# Shaping a minibinder against a CBS domain protein

The surface this binder covers is built mainly from two helical stretches of the target and a neighbouring loop, where small nonpolar side chains lie among charged ones. The target is a CBS domain-containing protein from Actinomycetota, and the 74-residue minibinder meets it with helices 1 and 3.

Target sequence: MARWGGWARASDGLPGDVQVRDVMTPAPETVTLDAPLTAVARLMAEKNIGDVIVVEPGTERVAGIVTDRDIAIRAVAEGRNPDTTTVEEIFSRDLVAAGPADSVRRVIDLMEDLKVRRLPVVEADRAVGIVSLGDLAVETNVGSAIAEISAAAPDR

Starting binder: SAFASDEERREYLELHSRLRGVLEADLAAGDSPEEVREFLRRLEGARNYDEVLLVAVQWVAFRYYRRERKRAAQ

Co-folded model of the target and the binder:
Amino acid sequence: MARWGGWARASDGLPGDVQVRDVMTPAPETVTLDAPLTAVARLMAEKNIGDVIVVEPGTERVAGIVTDRDIAIRAVAEGRNPDTTTVEEIFSRDLVAAGPADSVRRVIDLMEDLKVRRLPVVEADRAVGIVSLGDLAVETNVGSAIAEISAAAPDR
Amino acid sequence: SAFASDEERREYLELHSRLRGVLEADLAAGDSPEEVREFLRRLEGARNYDEVLLVAVQWVAFRYYRRERKRAAQ
Repeated sequence: MARWGGWARASDGLPGDVQVRDVMTPAPETVTLDAPLTAVARLMAEKNIGDVIVVEPGTERVAGIVTDRDIAIRAVAEGRNPDTTTVEEIFSRDLVAAGPADSVRRVIDLMEDLKVRRLPVVEADRAVGIVSLGDLAVETNVGSAIAEISAAAPDR
Repeated sequence: SAFASDEERREYLELHSRLRGVLEADLAAGDSPEEVREFLRRLEGARNYDEVLLVAVQWVAFRYYRRERKRAAQ
């Protein structure tokens, strides 16, 4: 049975022309490759987020993503000193991101398939925004469908 | 609070064991025994992977604040 009322997917109820740039939050949080893990964990705690975009120092080109799981497994569990271990030693190069010209429909489908509530928005290797379920619910009038995605099991 | 997979259960046991060791070492260093004992209590009460992960990350964040506190006192 359809997960979102009479629709096969949440995106089926959306106008086709709304773009990610129209709903995203600009100026996303980032950390550089040389940041110590303690600074990253502080940022995660202060912003109540589990992942942070990783950029190259100087150029600020996107290099990947670092997660709370990366810190726990690749640093703490391996006995690394978080005071001196840098993001570069443990981050993931495999970033899944939206483009600012992508349709909101595509982003909702991607969030459903990946079971995530946020996606970074990247253009020309630069982080230009974050698109979240909250932003999508306010801007797109699909709040009930978005609520069903939000109730799904946490991403692993 | 069952684990989602055997792999998740193994990761949980590994993280729990390593985090206990690191927290015990931090406690023995004597810098912040009250806060580190609280992390140990939270670890011992953790019932699943996500709770252990949260303790690990919060302890790493705590190390930032502890280091800043020392800097401010110099």

Every structure, gain and loss described here is computed rather than measured. Each step mutates the template, meaning the best design so far, and is compared with it.

## Helix 3 and the surface around the target's Thr38

Step 1 combines R18A and Y64G, and the predicted outcome for target engagement is an improvement. The binder's Arg18 gives up a hydrogen bond to the backbone of the target's Ala77, though alanine still touches that residue. Gly64 only grazes the target's Thr38 and Arg42, where tyrosine covered both, plus Ala39. The binder's Val57, Ala61 and Arg67 gain contacts, but the pair's effects cannot yet be separated. Both mutations enter the template.

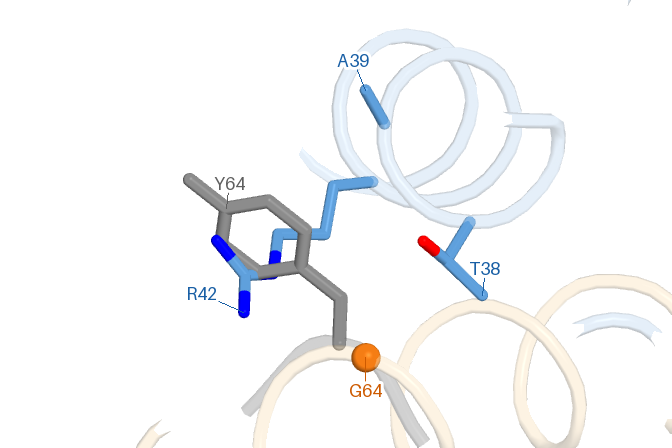
Y64G beside the target's Thr38, Ala39 and Arg42, with the old side chain gray, the new one orange and target residues blue. Dashes in these pictures mark polar contacts in a single prediction; the text goes by what most predictions agree on, which may be fewer bonds.

Carrying Y49L and G64Q in step 2, the binder is predicted to be severely impaired in binding. No reliable pose emerges. Leucine cannot make Tyr49's hydrogen bond to the target's Arg69, a possible cause, though Gln64 may contribute.

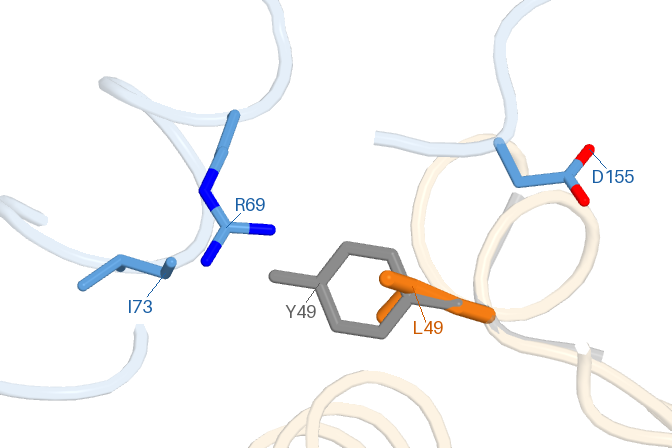
Y49L, overlaid on the template's pose, near the target's Arg69 and Ile73.

Introducing G64Y in step 3 raises predicted affinity. The restored ring again covers the target's Thr38, Ala39 and Arg42, a surface glycine can scarcely reach. This becomes the template, differing from the start only by R18A, so that mutation appears to account for step 1's gain.

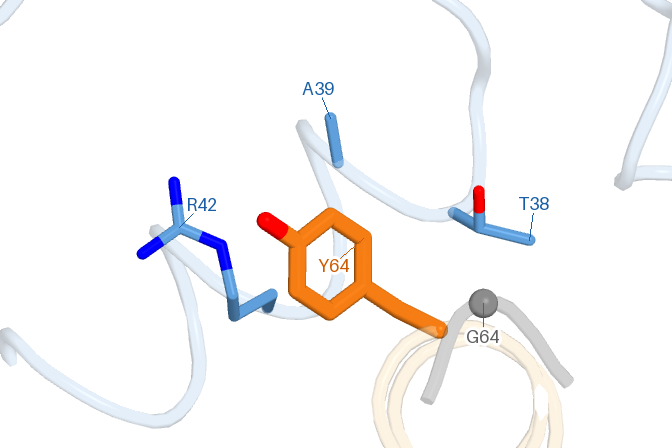
G64Y with the target's Thr38, Ala39 and Arg42.

In step 4, the computed outcome of R63Y with Y64P is a large loss. Tyr63 trades a salt bridge to the target's Asp83 for packing on Thr38, Pro82 and Asp83 and a hydrogen bond to Asn81. Pro64 reaches only Thr38 and may strain the helix, while the binder's Trp59 leaves the target's Pro82.

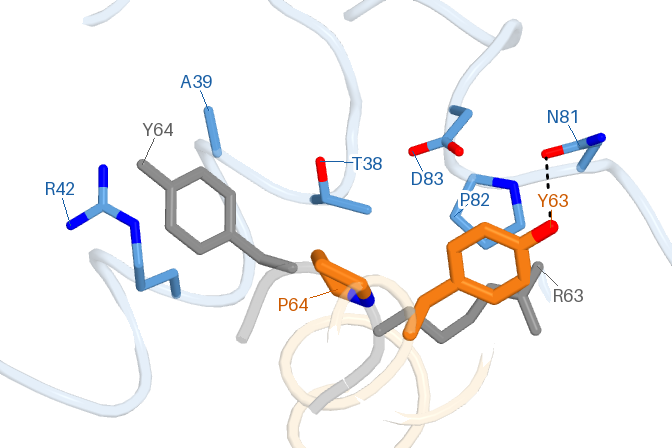
R63Y and Y64P near the target's Thr38, Arg42, Pro82 and Asp83.

With Y64H in step 5, the binder is expected to bind far more weakly, and its placement becomes uncertain. Histidine is aromatic too, but its smaller, more polar ring probably covers the target's Thr38 patch less well than tyrosine.

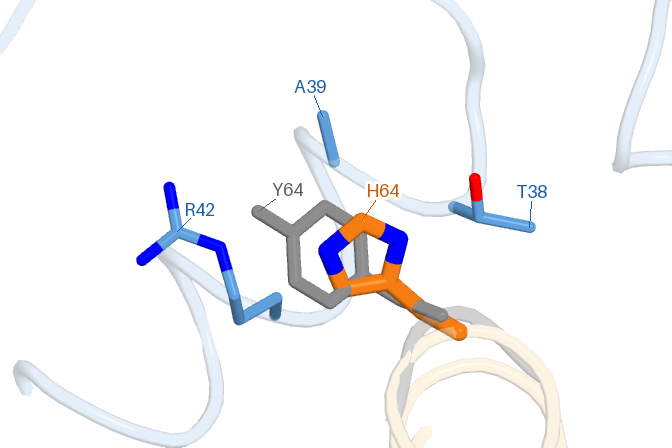
Y64H, overlaid on the template's pose, by the target's Thr38, Ala39 and Arg42.

Introducing Y64A and R67K in step 6 sharply lowers modelled affinity. Ala64 retains only the target's Thr38, and Lys67 loses the arginine's contact with Asp83. Both shorten the binder's reach, so either could be responsible.

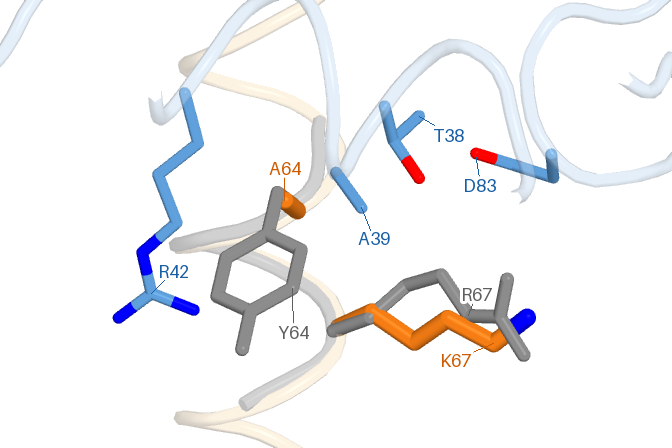
Y64A and R67K with the target's Thr38, Arg42 and Asp83.

## Around the target's Arg69 and Ala72

For E11M with Y49V, step 7, the predicted result is a steep loss. The binder's Glu11 forms a salt bridge with the target's Arg69, and Tyr49 hydrogen-bonds to it. Methionine merely rests against that arginine and valine hardly reaches it, probably leaving its charge poorly satisfied.

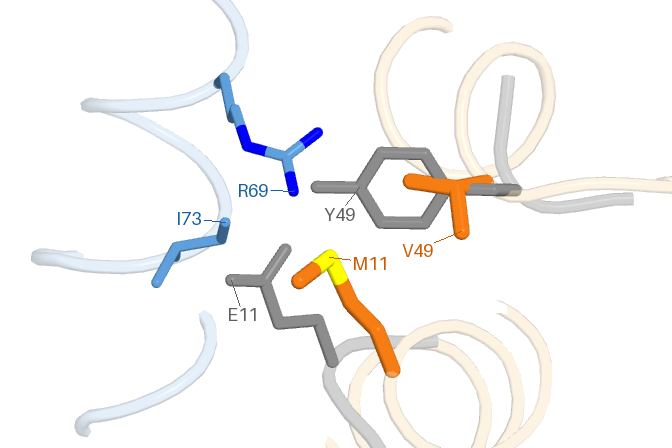
E11M and Y49V around the target's Arg69 and Ile73.

Carrying L15Y and Y49E in step 8, the binder is computed to be greatly weakened, with no dependable pose. Glutamate might seem a good partner for the target's Arg69, but it is shorter than tyrosine. Tyr15, meanwhile, may crowd the target's Ala72 and Ile73, where leucine fits.

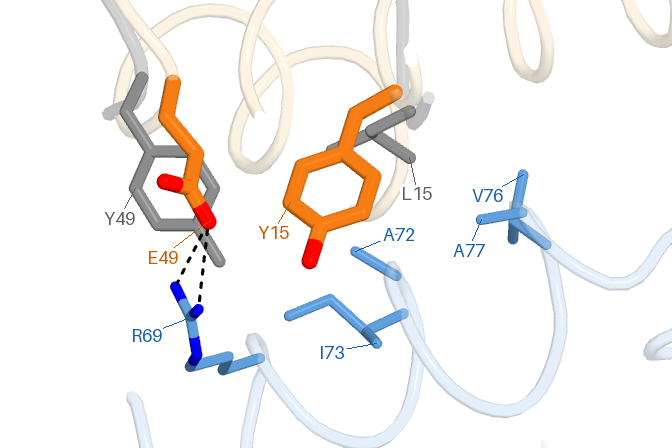
L15Y and Y49E beside the target's Arg69, Ala72 and Ile73.

Step 9 introduces A18W and L53Y, which lower predicted affinity drastically. In the template, Ala18 sits against the target's Ala77, and Leu53 against Asp68 and Arg69. Large rings may not fit there, but without a trustworthy pose that remains a guess.

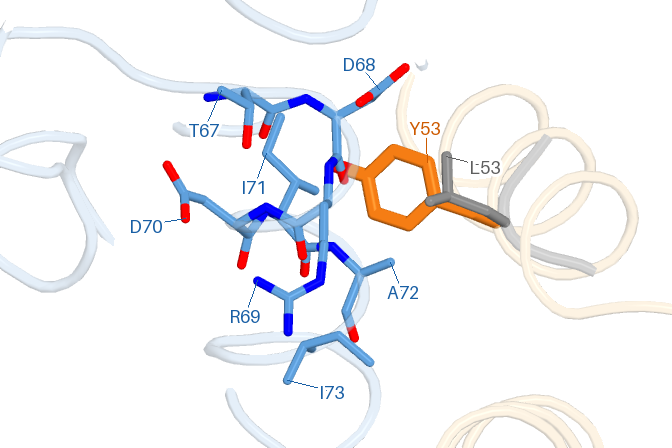
L53Y, overlaid on the template's pose, near the target's Asp68, Arg69 and Ala72.

The modelled outcome of L19Y with L53Q in step 10 is a major loss. Tyr19 settles on the target's Val76, which leucine only brushed, and Gln53 exchanges the target's Asp68 for Ala72 while keeping Arg69. Elsewhere, the binder's Glu11 loses its salt bridge and Leu15 leaves Ala72, which may outweigh the new packing.

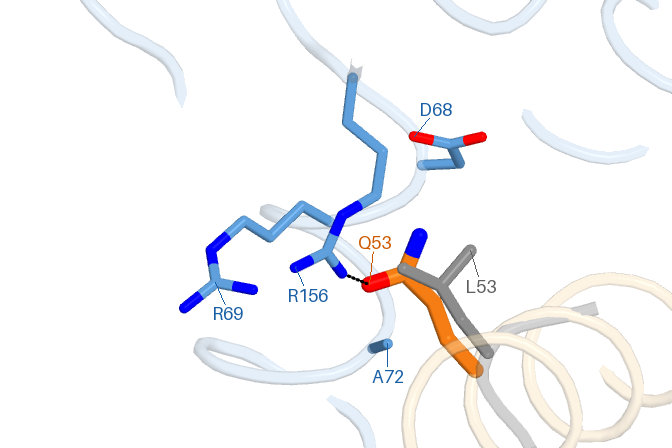
L53Q among the target's Asp68, Arg69 and Ala72.

## The packing faces of helices 1 and 3

With V60Q in step 11, predicted binding is badly impaired, and the binder finds no convincing pose. Val60 nestles among the target's Leu37, Thr38, Ala41, Ile71 and Pro82. This largely nonpolar pocket probably offers neither room nor hydrogen-bond partners for glutamine's amide.

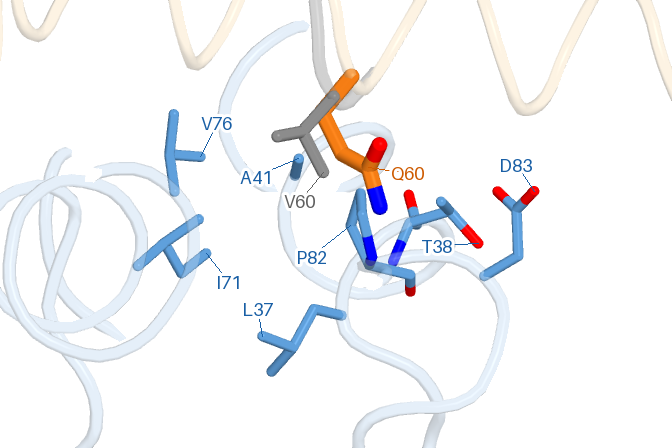
V60Q, overlaid on the template's pose, among the target's Leu37, Thr38, Ala41, Ile71 and Pro82.

Introducing L15E and Y64N in step 12 cuts expected affinity heavily. The pose is unreliable, but the chemistry suggests two problems: Glu15 brings charge to the target's nonpolar Ala72 and Ile73, and Asn64 has no ring to lay over Thr38 and Arg42.

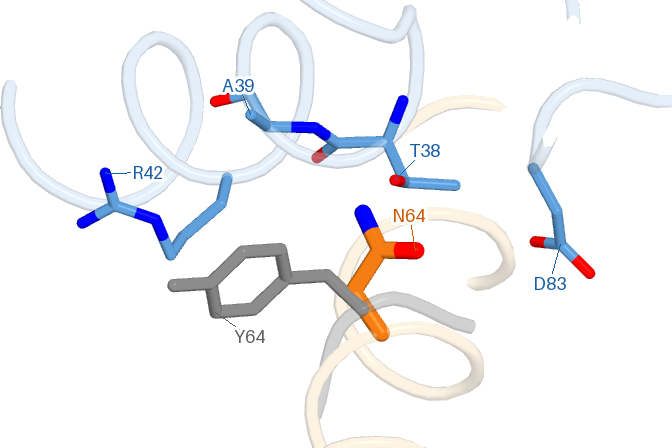
Y64N, overlaid on the template's pose, near the target's Thr38, Ala39 and Arg42.

In step 13, the predicted effect of Y64H with Y65R is a large loss, again without a credible pose. The binder's Tyr65 lies against the target's Arg42, so arginine there could bring like charges together. Y64H is already very costly alone, however, leaving Y65R's contribution unknown.

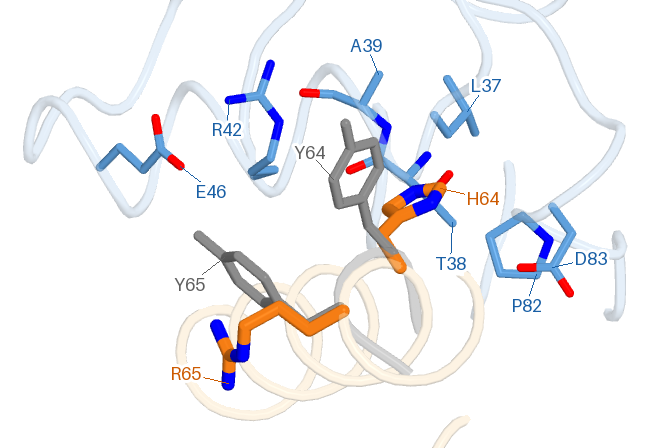
Y64H and Y65R, overlaid on the template's pose, by the target's Thr38, Arg42 and Glu46.

Carrying L15A and L53P in step 14, the binder is modelled as far weaker and cannot be placed with confidence. Alanine probably leaves a gap over the target's Ala72 and Ile73, while proline may distort helix 3 where it meets Asp68 and Arg69.

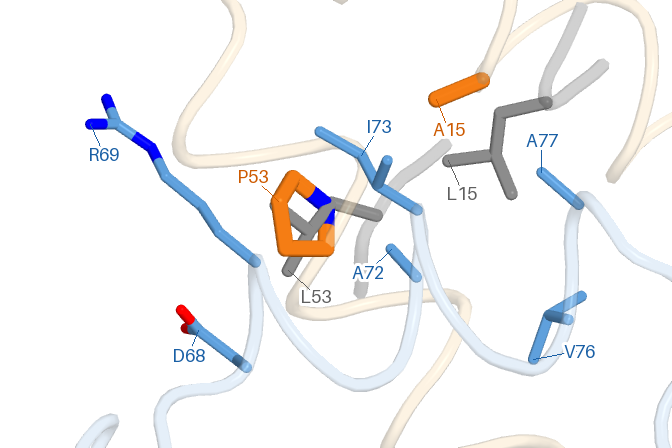
L15A and L53P with the target's Asp68, Arg69, Ala72 and Ile73.

Step 15 introduces L15M and A61S, and computed affinity falls steeply, with no well-defined pose. Methionine is a more flexible stand-in for leucine, and serine adds a hydroxyl where Ala61 touches the target's Ala41. The template's contacts do not explain why such mild changes cost so much.

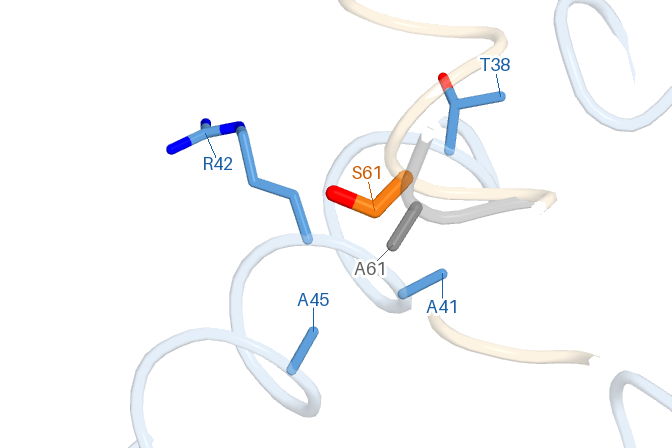
A61S near the target's Thr38, Ala41 and Arg42.

## Helix 1 and the target's Ile73 to Glu78

The predicted outcome of E14R with A46S in step 16 is an improvement. The binder's Glu14 has no lasting target contact, whereas Arg14 forms a salt bridge with the target's Glu78. Binder position 46, in a loop, makes no stable contact before or after. The new charge pair is the likelier explanation, though neither mutation is tested alone. Both join the template.

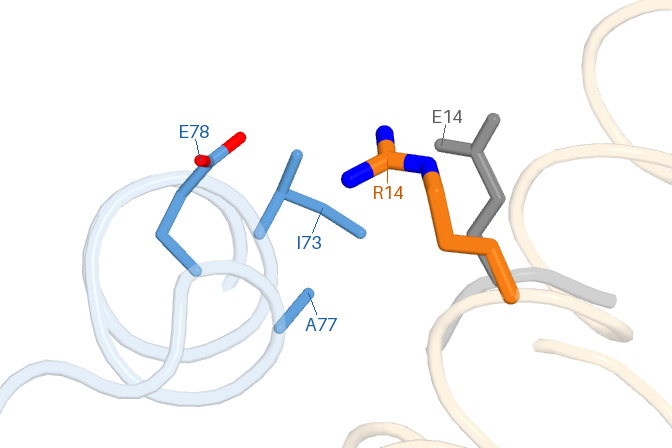
E14R beside the target's Ile73, Ala77 and Glu78.

With R14W in step 17, the binder is predicted to bind much less well. Tryptophan lies against the target's Ile73 and Ala77 but gives up the Glu78 salt bridge. The pose shifts, and the binder's Leu53 loses the target's Asp68. Charge pairing seems to suit this position better than bulk.

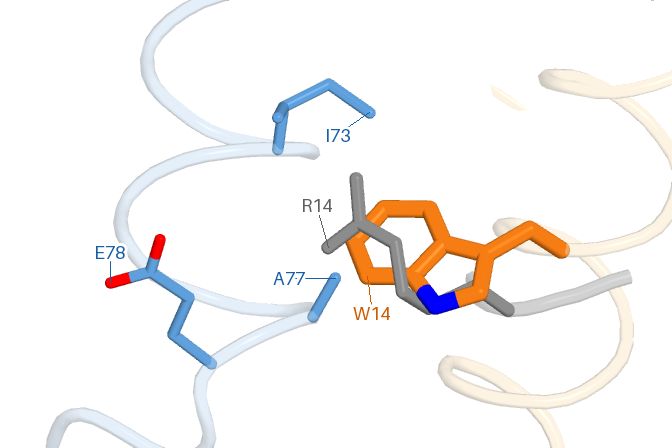
R14W with the target's Ile73, Ala77 and Glu78.

## The whole interface

The best design is the step 16 template, carrying E14R, R18A and A46S. It has a confidently modelled interface and is predicted to bind far better than the starting binder.

Final binder: SAFASDEERREYLRLHSALRGVLEADLAAGDSPEEVREFLRRLEGSRNYDEVLLVAVQWVAFRYYRRERKRAAQ

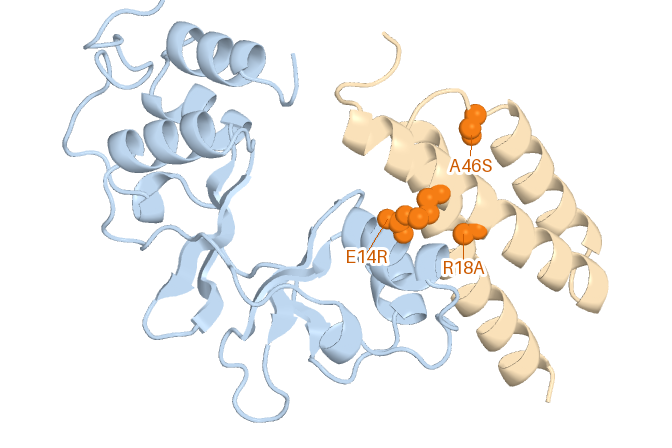
The final complex, with the target pale blue, the binder pale orange and side chains that differ from the start as orange spheres.

The predictions favor a compact, nonpolar Val60 in the target's pocket around Leu37 and Ile71, and tyrosine at binder position 64 across the target's Thr38, Ala39 and Arg42. They prefer alanine to arginine at binder position 18, facing the target's Ala77. They also support keeping the binder's Leu15, Leu53 and Ala61, although those are only ever changed alongside another residue.

Around this packing, the favored design gives the target's charges partners: the binder's Glu11 and Tyr49 for Arg69, Arg14 for Glu78, and Arg63 for Asp83. The predictions argue against glutamine in the Val60 pocket, smaller residues at position 64 and, more tentatively, proline in helix 3. Above all, they discourage trading a salt bridge for extra packing, since every variant that does so is computed to bind far more weakly.